The target is a bacterial dinitrogenase iron-molybdenum cofactor biosynthesis domain-containing protein, or possibly one domain of it.

Target sequence: MNPLIAVTSQNRKTVTSHAGLCRKFWLYPIENGMPGERRLVELAKDESFRATPGGLPAALTGITAFISQGMGQGMLMRLQRMGVQGWITAEADPDAAVQAFLRGEASAQPEEHGPEQDHDHEDEDED

The site brought together its N-terminus, the loop from Ile30 to Pro35, Thr64, Ala65, Gln85, and a helix end running from Gln99 into a loop at Gly104. The binder was a nanobody, numbered sequentially here rather than by an antibody scheme.

Starting nanobody: QVQLQESGGGLVQAGGSLRLSCAASGNISSFFLMGWYRQAPGKEREFVAAIYWNGSTDYADSVKGRFTISRDNAKNTVYLQMNSLKPEDTAVYYCASGLDGYWGQGTQVTVSS

Here is the predicted structure of the unmutated complex.
Amino acid sequence: MNPLIAVTSQNRKTVTSHAGLCRKFWLYPIENGMPGERRLVELAKDESFRATPGGLPAALTGITAFISQGMGQGMLMRLQRMGVQGWITAEADPDAAVQAFLRGEASAQPEEHGPEQDHDHEDEDED
Amino acid sequence: QVQLQESGGGLVQAGGSLRLSCAASGNISSFFLMGWYRQAPGKEREFVAAIYWNGSTDYADSVKGRFTISRDNAKNTVYLQMNSLKPEDTAVYYCASGLDGYWGQGTQVTVSS
């Protein structure tokens, strides 16, 4: 079974700065130790991390790593519980982020209070 | 910096076995993948096997069923068990944290007929 890496990319061109605000992802299968052809997936309208407590949205089934430019500690802990490696990239380009991850670059620090941690929107302000 | 050091290469008769080791100076459990690659004289470097942090493995078709990659996180070491060796397996074998990652200096494997 080939590993599968998700990269947050709401605009389909760059890595999203806050994972909790993202509904579109590039999925990269890893083949022979290298990224294969990526494909775009989008959460179904009734999917969200919030609606899937303790798990992953169906569109992200089978991922082994999850990359964004930002995510909170709560998201990282959820990913860890699911056996998914969370990683925070400084790269803006999704392909570059995957390459940096694969070569073992260090993750950036998590956000203190991500939007997903503090609840909702509709949504009130939160930190 | 992570340093990788391969060992266990040598001369072996066809049909024989060797076990390669790759010792890392850093914590290999933090890498998404560790892999083995090889380069025969006059050829480009080719993928042999990978082990991913979740324990899953991947192999080139030419070695499936004969080679097994494994790791021991406590010893910071990745292994390549090579069975049923063929003269075509003769190459320098490299351990790496990915194609663009950290690389070892290589260990020679020579399979005589």

Nothing was measured in a lab: structures were predicted, and each effect was judged by a computed interface score. The starting design had no reliable pose.

## Candidate 1: L99K

L99K, in CDR3, made predicted binding much stronger. A defined pose emerged, with Lys99 against the target's Met34. Lysine may suit an interface edge, where its hydrocarbon stem can pack while its charge stays in water, though one contact hardly explains such a gain. This became the best design so far.

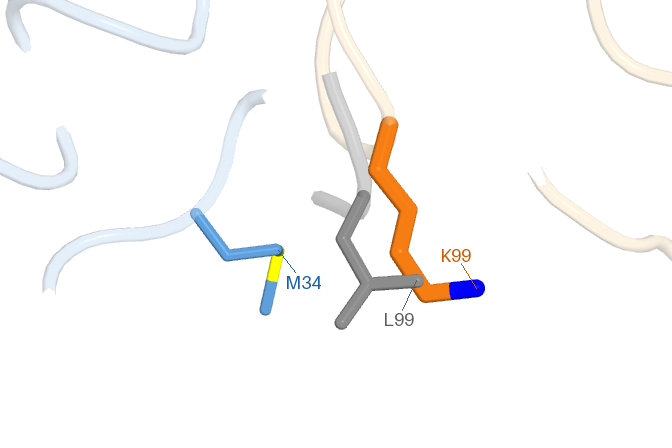
L99K beside the target's Met34, with the old side chain gray, the new one orange and target residues blue. Here and below, any dashes link polar atoms that lie close in one sampled model; the text follows the consensus of the predictions, so the two can differ.

## Candidate 2: Y52N

With Y52N in CDR2, computed binding fell sharply. Tyr52 had rested on the target's Pro3, Ile30 and Gly33, hydrogen bonding to the Gly33 backbone. Asparagine probably lacked the reach and surface to replace that ring, and the pose became uncertain.

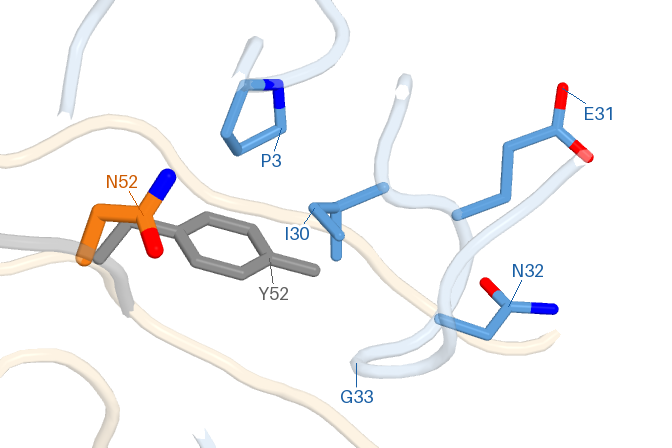
Y52N laid onto the earlier pose, near the target's Pro3, Ile30 and Gly33.

## Candidate 3: D58I

D58I, also in CDR2, was expected to hurt badly. Asp58 had touched the target's Asn32 and hydrogen bonded to its backbone. Isoleucine's side chain cannot make that bond, which may be why no dependable pose remained.

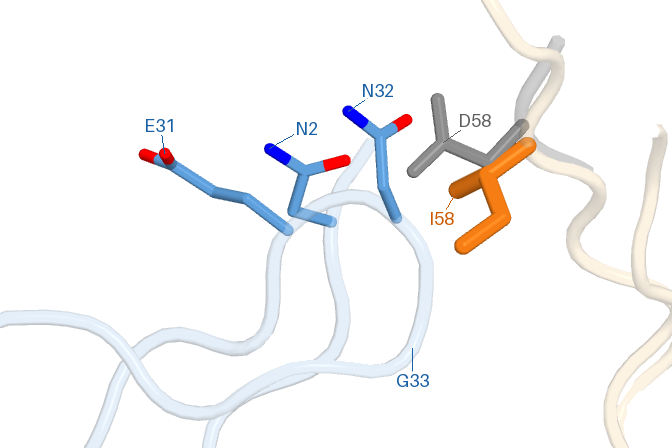
D58I near the target's Glu31, Asn32 and Gly33.

## Candidate 4: L33G, S97K, G101A, Y102R

This candidate, combining L33G, S97K, G101A and Y102R, was predicted to bind far worse. Leu33 had covered the target's Gly33, while the three CDR3 residues had skimmed its Leu102 to Gly104 stretch. Lost packing or new positive charges near the target's Arg103 could explain why the pose dissolved.

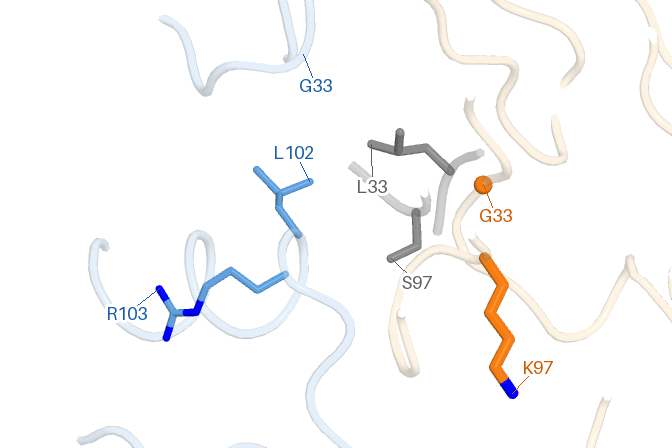
S97K and L33G with the target's Gly33, Leu102 and Arg103.

## Candidate 5: F32D, Y52S, D58S, Y102T

Together, F32D, Y52S, D58S and Y102T were far inferior by the score. Phe32 in CDR1 had nestled among the target's Pro3, Ile5, Thr64, Ala65, Phe101 and Leu102, a mostly hydrophobic pocket ill suited to aspartate. Tyr52 and Asp58 were removed too, so the loss of a clear pose had several possible causes.

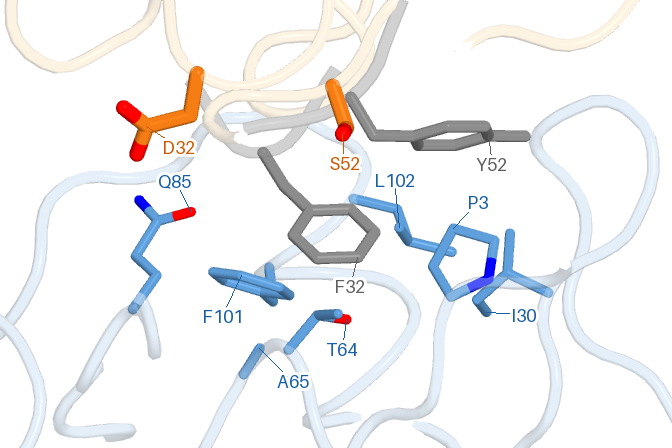
F32D and Y52S laid onto the earlier pose, near the target's Pro3, Ile30, Phe101 and Leu102.

## Candidate 6: Y52S

Y52S alone made predicted binding much weaker. No convincing pose survived. Like asparagine, serine can hydrogen bond but offers little surface, suggesting that the target's Pro3 and Ile30 needed tyrosine's bulk and reach.

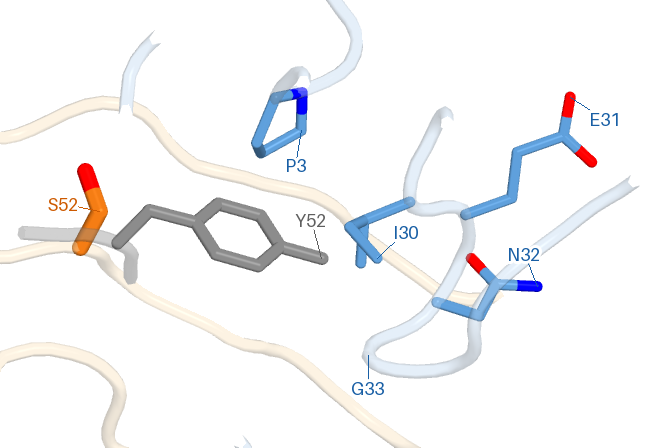
Y52S laid onto the earlier pose, by the target's Pro3, Ile30 and Gly33.

## Candidate 7: N54R, G98E, Y102H

Computed binding dropped steeply with N54R, G98E and Y102H. Asn54 had lain against the target's Thr64, Gly98 had grazed its Leu102, and Tyr102 its Arg103 and Gly104. The model could no longer place the binder reliably, perhaps because larger charged residues crowded positions 54 and 98.

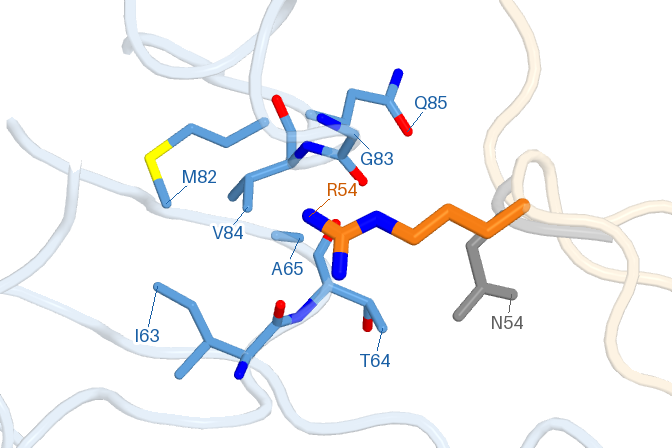
N54R laid onto the earlier pose, near the target's Thr64, Ala65 and Gln85.

## Candidate 8: S30R, F31L, S56A, G98A

The combination of S30R, F31L, S56A and G98A was predicted to bind better. Arg30 kept the backbone hydrogen bond to the target's Gln85 and added a bond to its Gly104 backbone. Leu31 still packed on that glycine, and Ala56 only brushed the target's Met1. Ala98 settled against the target's Leu102, which glycine had merely grazed. Either new contact might have contributed, and all four mutations were carried forward.

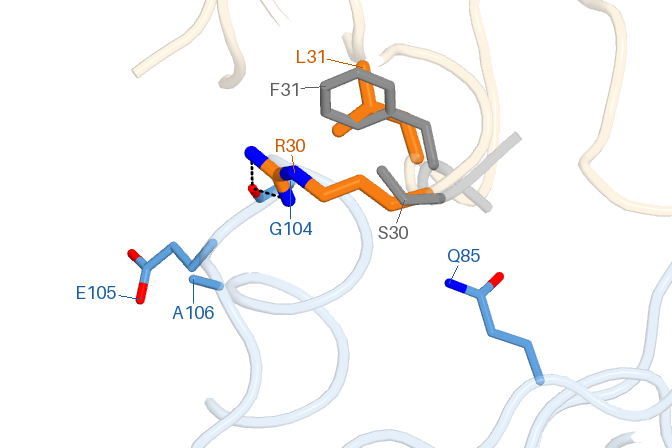
S30R and F31L beside the target's Gln85 and Gly104.

## Candidate 9: L31Q, F32Q, N54L, D100W

L31Q, F32Q, N54L and D100W weakened predicted binding greatly. The pose became unreliable. Polar glutamine in Phe32's pocket was a likely cause, but the other mutations also replaced residues touching the target: Leu31 at Gly104, Asn54 at Thr64 and Asp100 at Arg103.

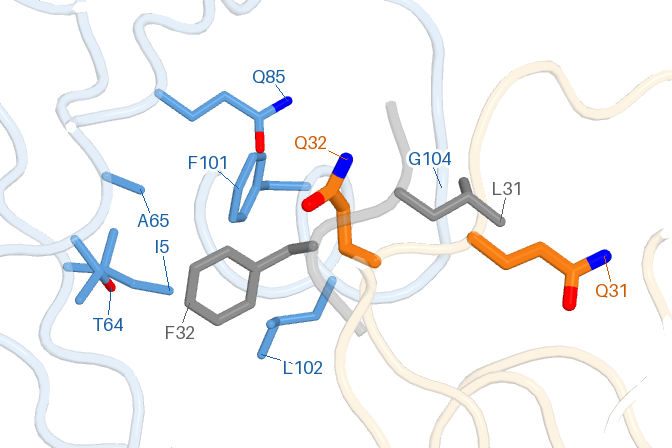
F32Q and L31Q near the target's Ile5, Phe101, Leu102 and Gly104.

## Candidate 10: M34T, Y59R, G101K

Computed binding went up with M34T, Y59R and G101K. None of the new residues touched the target consistently, and the old ones had at most brushed it, so the effect was probably indirect.

The pose shifted. Framework Tyr37 gained a hydrogen bond to the target's Gly33 backbone, and Tyr52 and Trp53 reached its Met1. In exchange, Arg30 lost its bond to the target's Gln85, Leu31 its packing on Gly104, and Tyr52 its contact with Ile30. This became the best design so far.

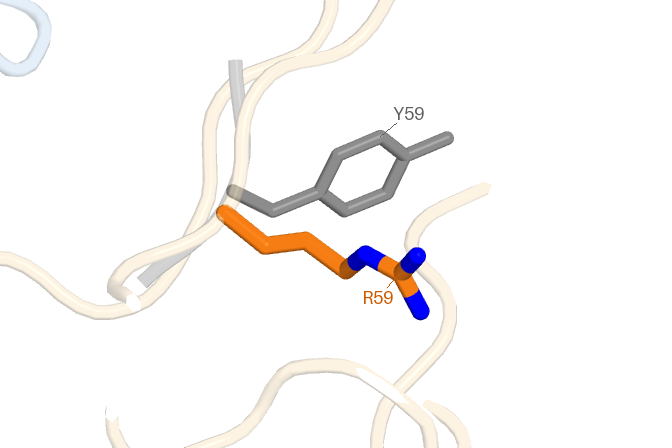
Y59R, with no target residue close enough to be drawn.

## Candidate 11: F32L, W53R, K99E

F32L, W53R and K99E were expected to hurt severely. Phe32 had occupied the pocket, Trp53 had covered the target's Met1, Pro3 and Thr64, and Lys99's backbone had bonded to its Gln99. Removing two aromatic rings while reversing a charge left no trustworthy pose, and the effects could not be separated.

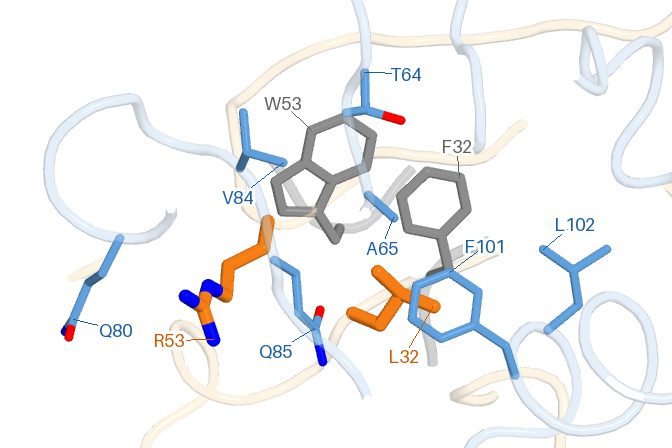
F32L and W53R near the target's Thr64, Ala65, Phe101 and Leu102.

## Candidate 12: A98I

A98I sent computed binding far down. Isoleucine kept alanine's contact with the target's Leu102 and added Arg103. However, the binder's Phe32 lost the target's Pro3, Ile5 and Thr64 and met Gly104 instead. The branched side chain seemed to gain local contact at the cost of unseating Phe32.

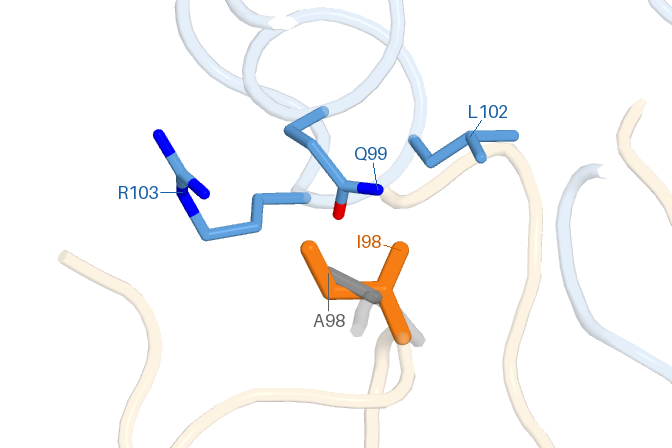
A98I beside the target's Gln99, Leu102 and Arg103.

## Candidate 13: R30N, L31F, A98G, K99Y

By the score, the candidate with R30N, L31F, A98G and K99Y was inferior. Tyr99 spread across the target's Met34, Pro35, Leu102 and Arg103, but Gly98 and Asn30 made only glancing contact and Phe31 nothing steady. The pose moved, taking Phe32 from the target's Pro3, Ile5 and Thr64 toward Gln85 and Trp87. The extra tyrosine packing apparently did not compensate.

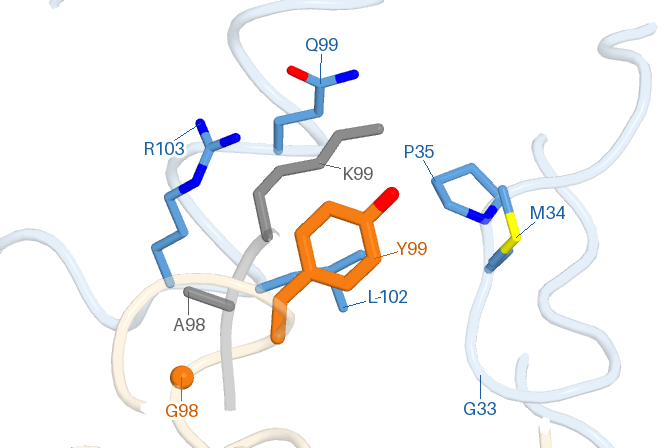
K99Y and A98G with the old binder laid onto the new pose, near the target's Met34, Pro35, Leu102 and Arg103.

## Candidate 14: R30I, D58V, A98H

Predicted binding was much weaker with R30I, D58V and A98H. Arg30 had been peripheral, but Asp58 now hydrogen bonded to the target's Met1 backbone, which valine's side chain cannot do. Histidine may also have been too large against the target's Leu102. No firm pose was found.

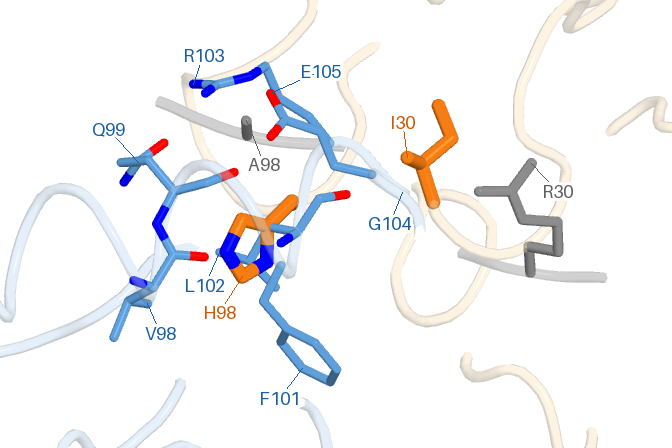
A98H and R30I laid onto the earlier pose, near the target's Leu102, Arg103 and Gly104.

## Candidate 15: S97I

S97I, in CDR3, was predicted to bind far worse. Ser97 had hydrogen bonded to the target's Leu102 backbone. Isoleucine removed the hydroxyl and added bulk at the helix end, either of which could explain the lack of a settled pose.

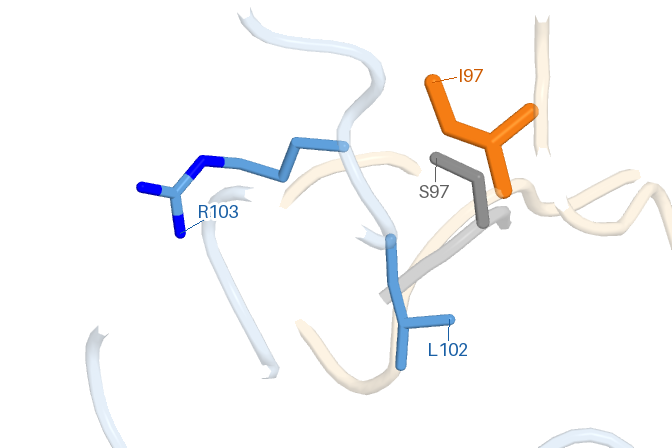
S97I beside the target's Leu102 and Arg103.

## Candidate 16: R30Q, L33V, Y52L

R30Q, L33V and Y52L lowered computed binding substantially. Gln30 stayed peripheral, and Leu52 retained tyrosine's contacts with the target's Met1 and Pro3. The shorter Val33 scarcely reached the target's Gly33 and Leu102, and Trp53 lost Met1. Looser packing plausibly outweighed a new bond from Tyr37 to the target's Asn32 backbone.

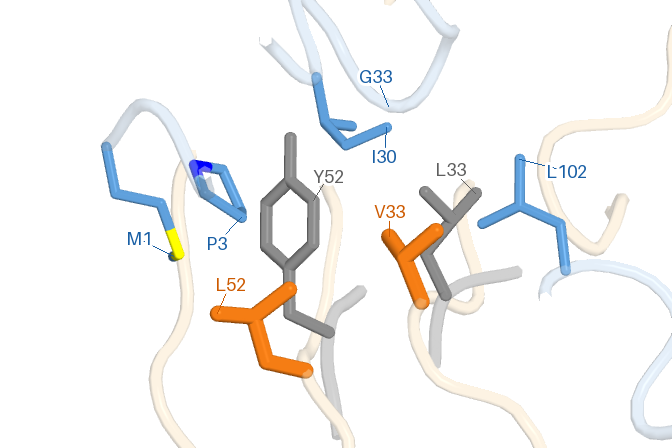
Y52L and L33V with the target's Met1, Pro3, Gly33 and Leu102.

## Candidate 17: A98G

On its own, A98G was far inferior by the score. Without the methyl group, packing on the target's Leu102 faded to a light touch. The pose shifted, and Phe32 traded the target's Pro3, Ile5 and Thr64 for Gln85 and Gly104. Since isoleucine had also displaced Phe32, alanine looked like a spacer of just the size this pose needed.

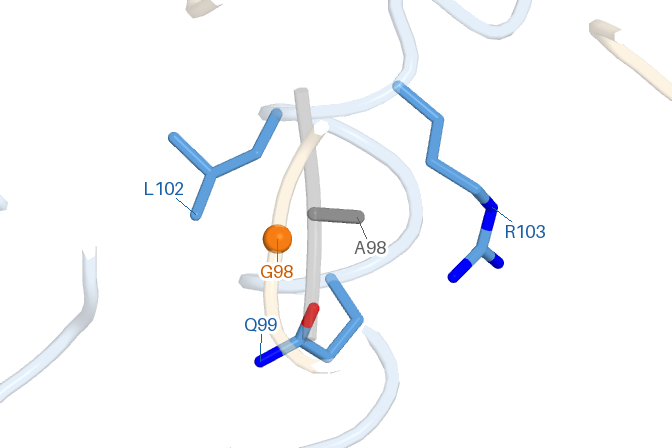
A98G by the target's Gln99, Leu102 and Arg103.

## Candidate 18: R30H, L31D, K99S

With R30H, L31D and K99S, predicted binding was far weaker. His30 packed on the target's Gln85, Trp87, Phe101 and Gly104 and bonded to the Phe101 backbone, while Ser29 gained bonds to the target's Gly104 to Ala106 backbone. Asp31 made no steady contact, and Ser99 lost the bond to the target's Gln99. Phe32 again left the target's Pro3, Ile5 and Thr64, suggesting that contacts at the rim could not replace the pocket.

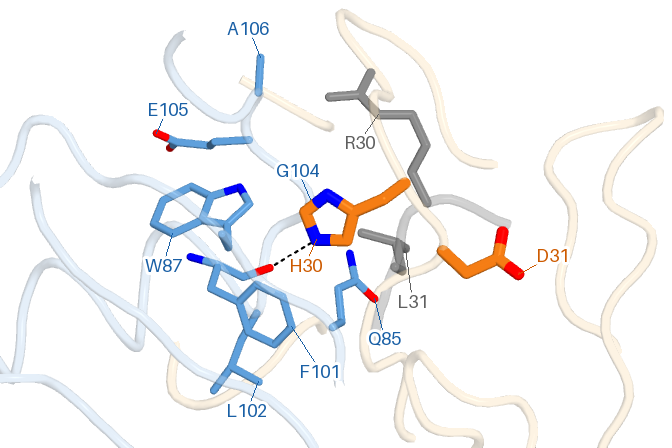
R30H and L31D near the target's Gln85, Trp87, Phe101 and Gly104.

## What the predictions favor

Candidate 10 was the best overall, carrying S30R, F31L, M34T, S56A, Y59R, G98A, L99K and G101K. Its modelled interface was confident, and its predicted binding was far stronger than the starting design's.

Final sequence: QVQLQESGGGLVQAGGSLRLSCAASGNISRLFLTGWYRQAPGKEREFVAAIYWNGATDRADSVKGRFTISRDNAKNTVYLQMNSLKPEDTAVYYCASAKDKYWGQGTQVTVSS

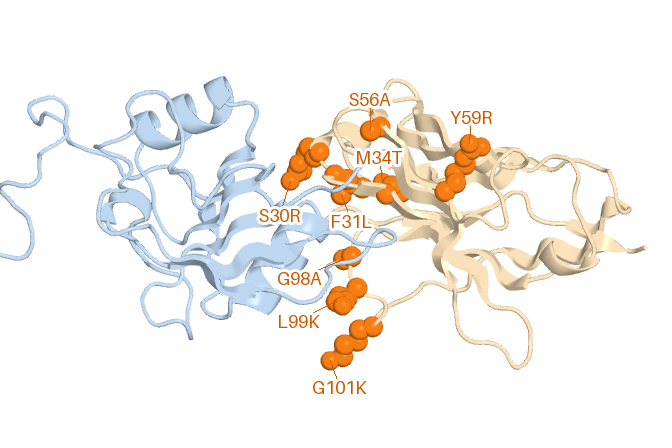
The final complex, with the target pale blue, the binder pale orange and side chains that differ from the start as orange spheres.

The predictions favored Phe32 seated in the target's pocket around Pro3, Ile5, Phe101 and Leu102, with aromatic Tyr52 and Trp53 over its N-terminus and Leu33 bridging its Gly33 and Leu102. Phe32, Leu33 and Trp53 were only mutated alongside other residues, so their case rested partly on contacts. Framework Tyr37, Phe47 and Trp103 covered the target's Asn32 to Met34 loop.

Single mutations supported Asp58 and Ser97 as short polar partners for the target's backbone, alanine at 98, and lysine over leucine at 99. The things to avoid were small polar residues at 52, branched hydrophobic ones at 58, 97 or 98, glycine at 98 in the final pose, and extra rim contacts that came with Phe32 slipping from its pocket.